# A nanobody against a Lacticaseibacillus PTS EIIA protein

The starting design was a nanobody that lay side-on against a PTS EIIA type-2 domain-containing protein from Lacticaseibacillus, using its framework as well as its CDR loops. All structures and binding effects here were computed, not measured.

Target sequence: MFALLKKQVLVNVELKDPSELTAIAKVASFAGEKLDLASQTLRSGFLASEASGARIVSGHIALTHASSPDVKKVEVVIVNFDAAIAWGENAQVDTVVGVIVPESADTDAAMQAVLGKLESWKA

Starting nanobody: EVQLVESGGGLVQAGGSLRLSCAASGSIESIDAIGWYRQAPGKQRVVVASITNGGSTVYSNSVKGRFTISRDNAKNTVYLQMNSLKPEDTAVYYCWLFDEDDREYWGQGTQVTVSS

Predicted complex (target, then binder):
């Protein structure tokens, strides 16, 4: 069975006070709007993901995840910022990919599927 | 509208303990989440721990089992109990919070130095 991943994309985002924390909040807010989810729950989940270790893709993309009981399938949001954001101990990113995973799904499998799709989603 | 003041930092030998406090003032009844980031020399701020209004906690892997976040709602204060400190825990520790309107507030930071 092949699941088709869908993505929601927001580009050219300006953060007033750019940081990992403010970028997480923006990603959670965007995902909450698009997917009709509680943004505060997503923000906590993304922060927990970063607490377990930052995941940097292609040197400039942060990949983060949150579990939600309110999604039936893996949902993906991509937020591109207009400036570099310090992420984790040593990275600078301009893009954050938020992966929202159903509580029943395998998070590692979902993250690997999204990694594969990021290669295909490159402009 | 919200001010955060950290205290409790200092110099401690490896294996020792410190307790950080973050006192919040202003319109804090609507605090959504509050926590700690730290910034080691030459590095960027990284998450340490957080606690939500509902009491759910998050810890970075590097501090699990050694650090405990807690809150005292009567005093509008969040604590970070740091046990079994290592030189790698040396950093400026920043308290942060989100309010109900997704506004982020940061304290000015408190230095923790762990000597070997």

Numbering is sequential along each chain, not an antibody scheme, and residues belong to the nanobody unless marked as the target's.

Y37, W96, F98 and W106 gathered around target L21, with Y37, W96 and V47 also covering target L47. Beside this hydrophobic patch, D32 and D102 formed salt bridges with target R43. Q44 hydrogen-bonded to the target loop around E89, and N61 to the backbone of target A51 and S52. Each new design was compared with its parent, the best design up to that point.

## V58→I and F98→L

V58→I with F98→L was predicted to be very harmful. V58 had rested on target A48, while the F98 ring spanned target L21, A25 and R43. The variant could not be placed reliably. Shrinking the ring may have loosened the packing, but the pair did not separate the two effects.

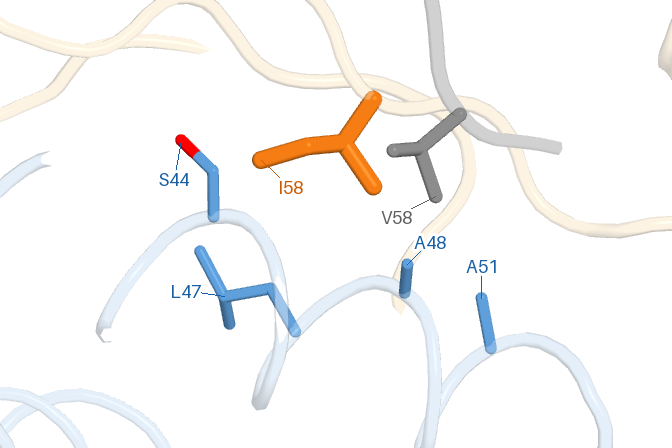
V58→I near target S44, L47, A48 and A51, with the old side chain gray, the new one orange and target residues blue. Each close-up shows one of several predicted models, with close polar atoms joined by dashes; a bond that most other predictions lack is treated as absent in the text.

## D32→Q, V58→I and Y59→M

The modelled interaction got much weaker with D32→Q, V58→I and Y59→M. D32 had hydrogen-bonded to target Q40 besides pairing with target R43, whereas Y59 only grazed target A51. Glutamine removed the charge, though without a dependable model of the complex the cause stayed open.

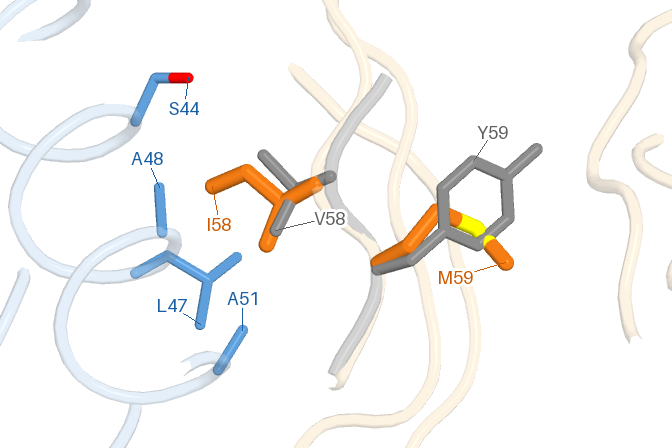
V58→I and Y59→M overlaid on the parent's pose, near target L47, A48 and A51.

## D32→L and D102→G

Together, D32→L and D102→G were expected to hurt badly. No clear binding mode emerged. Both aspartates had paired with target R43, so their replacement plausibly left its positive charge uncompensated.

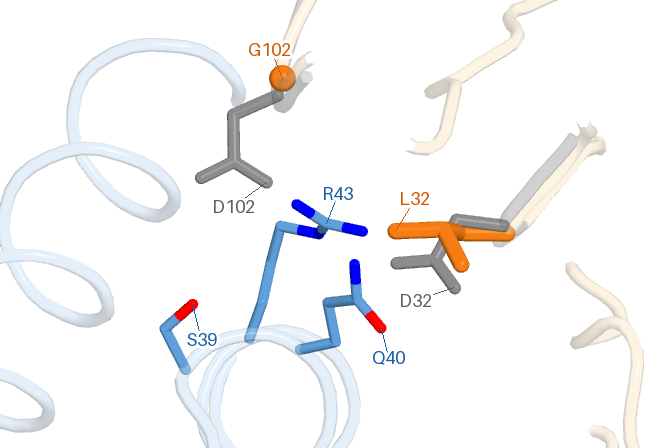
D32→L and D102→G superimposed on the parent's pose, beside target S39, Q40 and R43.

## W96→Y and F98→V

The design carrying W96→Y and F98→V underperformed in silico. W96 had bridged target L21 and L47, and F98 also covered target L21. Smaller side chains might have left those leucines less buried, but the new contacts were uncertain.

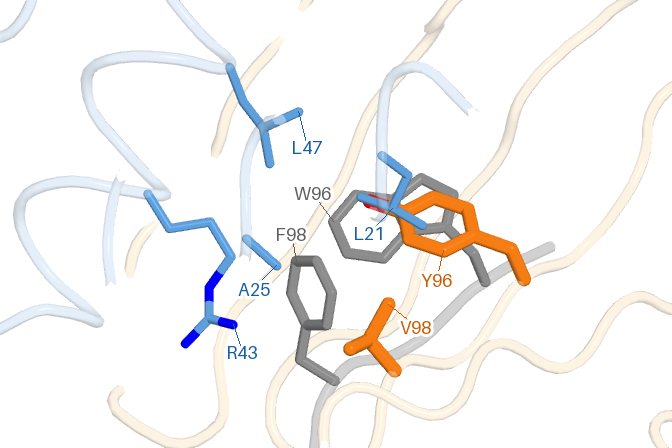
W96→Y and F98→V with target L21, A25, R43 and L47.

## T52→V and F98→I

T52→V plus F98→I was expected to give a weaker binder. Valine removed the hydroxyl from a residue that brushed target S44, and isoleucine put a branched chain where the flat ring had met target L21, A25 and R43. With no trustworthy pose, neither could be singled out.

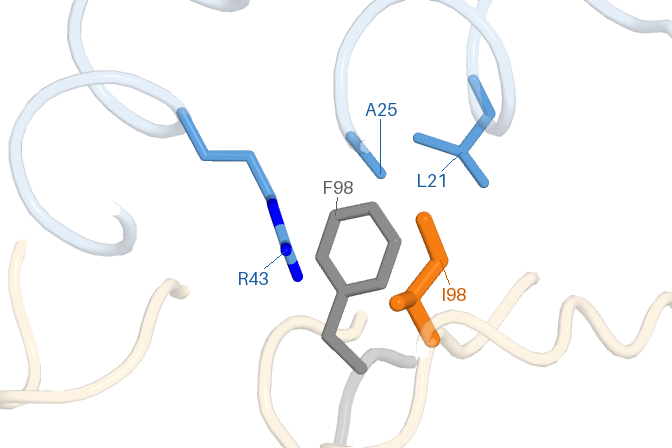
F98→I beside target L21, A25 and R43.

## V58→Y and F98→E

Combining V58→Y and F98→E was predicted to be strongly harmful, so the starting design remained the parent. The variant found no convincing placement. A carboxylate near target L21 and A25 would probably be costly to bury, even with target R43 close by, and tyrosine may have crowded target A48.

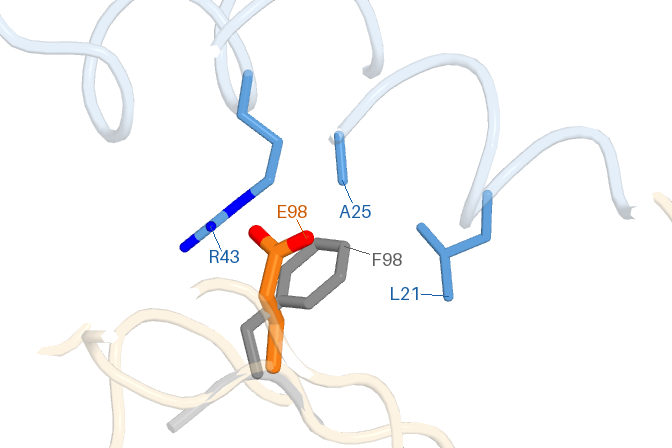
F98→E laid onto the parent's pose, with target L21, A25 and R43.

## E29→G, D32→N and S50→A

With E29→G, D32→N and S50→A, the modelled interaction got much stronger, and this design became the parent. N32 still lay against target Q40 but gave up the hydrogen bond to it and the salt bridge to target R43. T52 settled onto target S44. Position 29 had no steady contact before or after, and position 50 still only skimmed target L47.

These contacts hardly explained so large a gain. Glycine may have relaxed CDR1, or alanine may have suited the neighbouring leucine better than serine did.

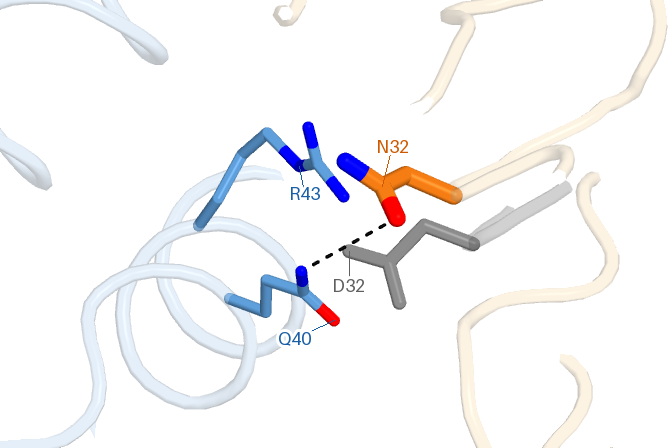
D32→N beside target Q40 and R43.

## N32→V and V58→L

N32→V with V58→L underperformed the new parent by a wide margin in silico. Residue 32 traded target Q40 for target R43, and L58 reached target L47 as well as A48. Meanwhile V47 came off target L47, T52 off target S44, and F98 off target R43. The new side chains seemed to gain their contacts at the expense of existing ones.

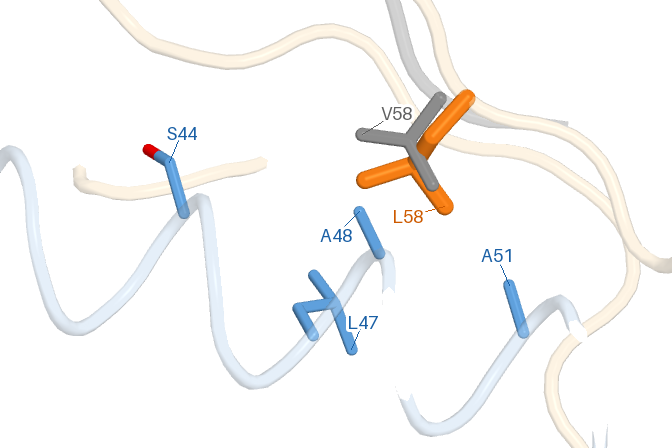
V58→L among target S44, L47, A48 and A51.

## N32→L, Y59→F and E104→D

A much weaker binder was expected from N32→L, Y59→F and E104→D. In the parent, N32 lay against target Q40, and E104 hydrogen-bonded to target S19 while touching target T22. Leucine may have been a poor neighbour for the glutamine, and aspartate too short to reach the serine, but the structure was too uncertain to tell.

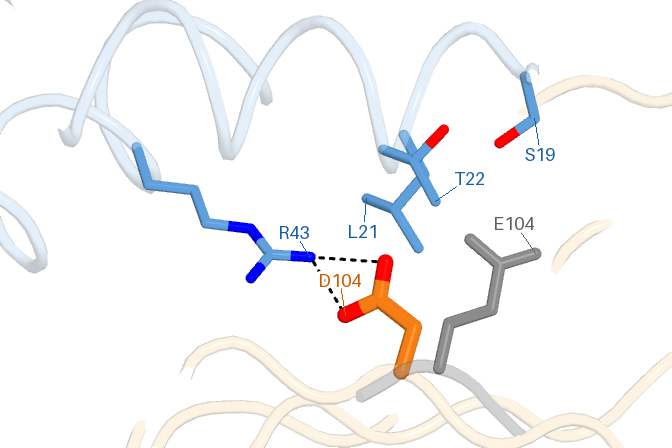
E104→D with target S19, L21, T22 and R43.

## A33→V, A50→M and F98→Y

A33→V, A50→M and F98→Y were together expected to hurt a great deal. The alanines had been in marginal contact with target R43 and L47, respectively. Every replacement added bulk, so crowding was a reasonable guess, although no reliable complex was available to support it.

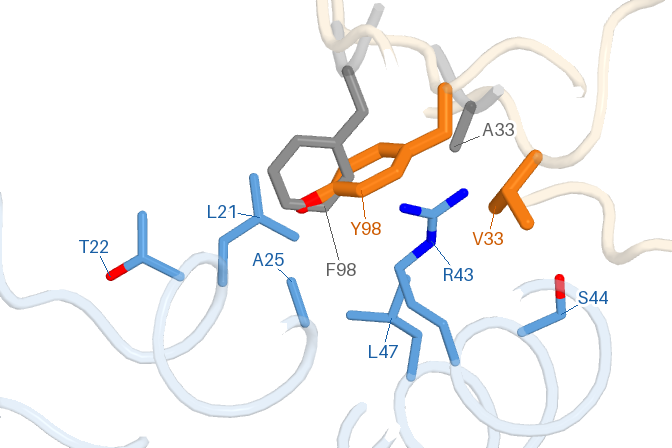
F98→Y and A33→V near target L21, A25, R43 and L47.

## N32→S and N53→K

N32→S paired with N53→K was predicted to be harmful. S32 hydrogen-bonded to target R43 but no longer packed against target Q40. K53 kept a glancing contact with target Q40 and lost the one with target S44. Adding positive charge in the vicinity of the arginine may have offset the new bond.

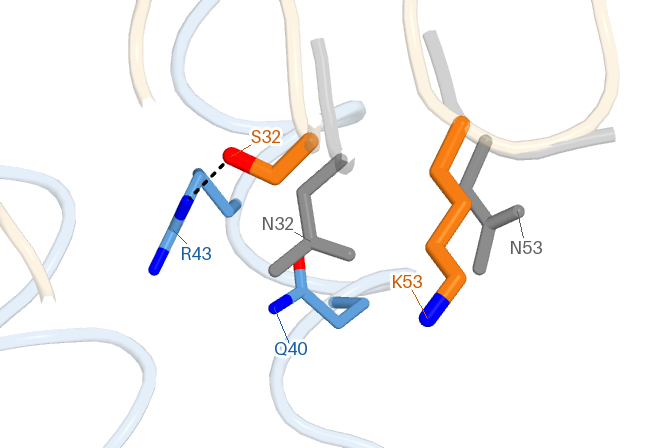
N32→S and N53→K beside target Q40 and R43.

## N32→D and V58→I

The design with N32→D and V58→I outperformed its parent in silico and was carried forward. D32 recovered its salt bridge to target R43, and I58 covered target L47 in addition to A48. E104 picked up target L21 as F98 left it, T52 lost target S44, and Q44 lost a hydrogen bond to the backbone of target E89.

Charge pairing and broader hydrophobic cover could each have helped. The return to aspartate also suggested that the earlier gain had not depended on asparagine.

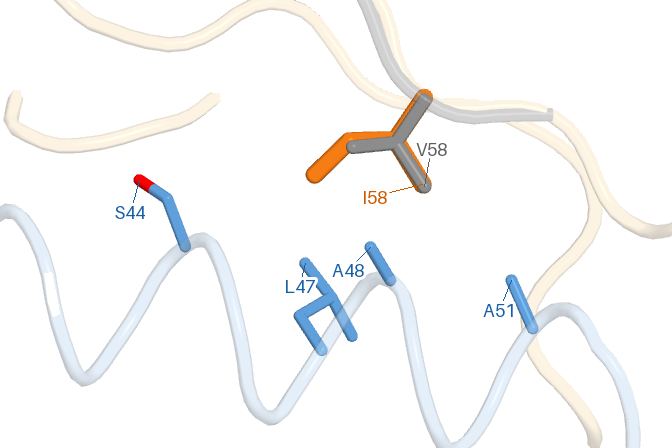
V58→I against target S44, L47, A48 and A51.

## Y59→W and E104→Y

Y59→W and E104→Y made the modelled interaction far weaker. W59 still only grazed target A51. Y104 lay on target T22, without the glutamate's hydrogen bond to target S19 or its contact with target L21. Farther away, V47 lifted off target L47 and A51 and Q44 rearranged its hydrogen bonds, suggesting that the larger rings had shifted the whole nanobody.

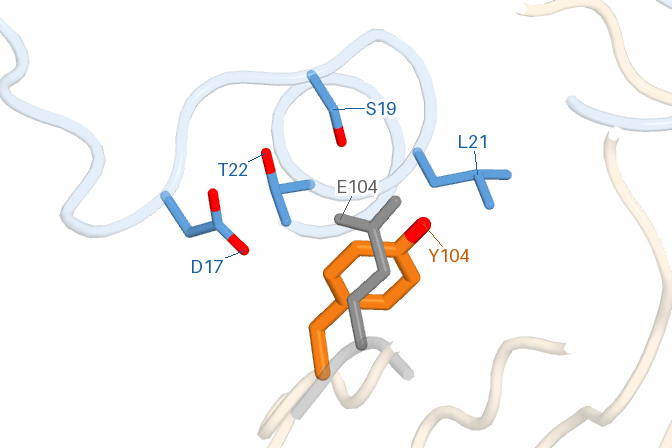
E104→Y near target D17, S19, L21 and T22.

## I58→V, F98→L and D102→F

The combination of I58→V, F98→L and D102→F was predicted to be severely harmful. It shortened the side chain lying across target L47 and A48, removed the ring from target A25 and R43, and eliminated the D102 salt bridge. Its pose was unresolved, but losing that charge was a plausible contributor, as with D102→G.

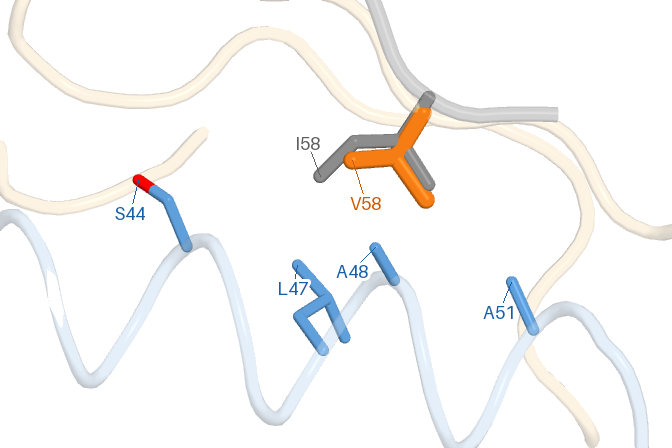
I58→V with target S44, L47, A48 and A51.

## Y59→N and E100→G

Y59→N with E100→G was predicted to be harmless but offered no clear gain, and the parent was kept. Both side chains had been peripheral. N59 brushed target A51 just as tyrosine had, G100 gave up only a faint contact with target Q40, and F98 regained target L21.

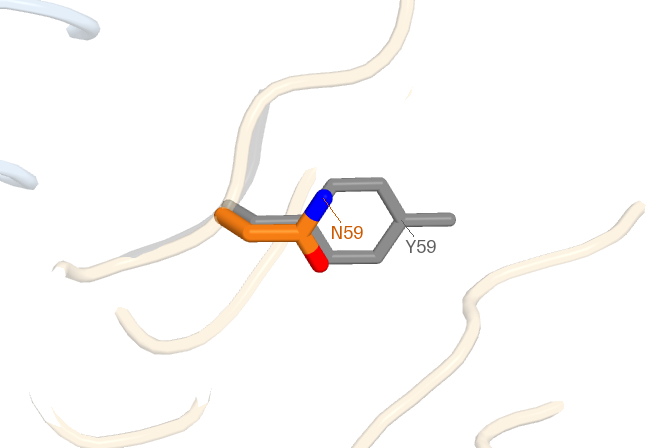
Y59→N, with no target residue near enough to be drawn.

## A33→D and F98→L

A33→D together with F98→L was expected to help, and both were kept. A33 had made no steady contact, but D33 took over the salt bridge to target R43 from D32. L98 stayed against that arginine, and the backbones of L98 and D99 now hydrogen-bonded to it. D102 covered target A25, which residue 98 had left, and E104 moved from target L21 to T22.

Leucine may have made room for the arginine to settle among carboxylates and backbone carbonyls. Since F98→L had also appeared in two designs predicted to be far weaker, its value probably depended on the accompanying mutations.

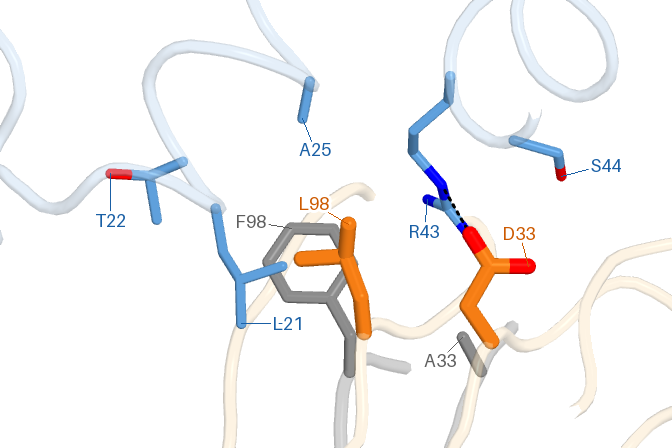
F98→L and A33→D with target L21, T22, A25, R43 and S44.

## The final design

This last design was the best overall and was predicted to bind much more strongly than the start. It carried E29→G, A33→D, S50→A, V58→I and F98→L, with position 32 back at aspartate.

Final nanobody: EVQLVESGGGLVQAGGSLRLSCAASGSIGSIDDIGWYRQAPGKQRVVVAAITNGGSTIYSNSVKGRFTISRDNAKNTVYLQMNSLKPEDTAVYYCWLLDEDDREYWGQGTQVTVSS

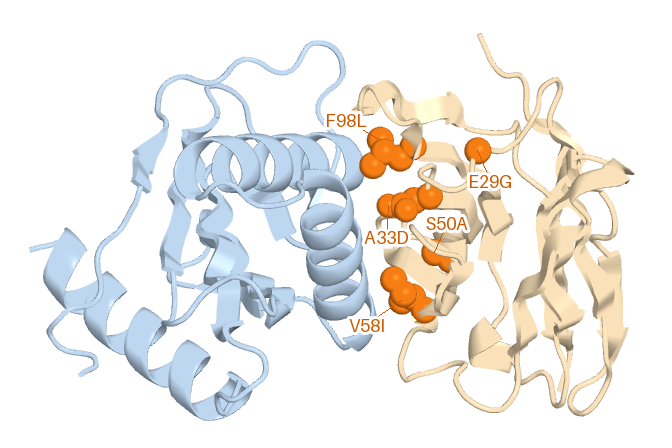
The final complex, with the target pale blue, the nanobody pale orange and side chains that differ from the start as orange spheres.

## What this target wants from a binder

The predictions favored an acidic pocket for target R43, built from D33, D102 and the CDR3 backbone. They also favored hydrophobic cover for the target's leucines: Y37, W96 and W106 on target L21, and V47, I58 and W96 on target L47. Polar side chains held the edges, with Q44 on the target's E89 loop, N61 at target A51 and S52, and E104 at target S19. The framework contacts persisted but were never varied. Position 98 suited phenylalanine, or leucine alongside D33, while G29 and A50 arrived with the largest gain for reasons that stayed unclear.

The predictions argued against removing the charge of D102, replacing E104 or W96, making position 32 hydrophobic, and putting an acid at 98 or a bulky residue at 50 or an aromatic ring at 58. Each of those mutations came with others, so these cautions apply most firmly to the combinations tried.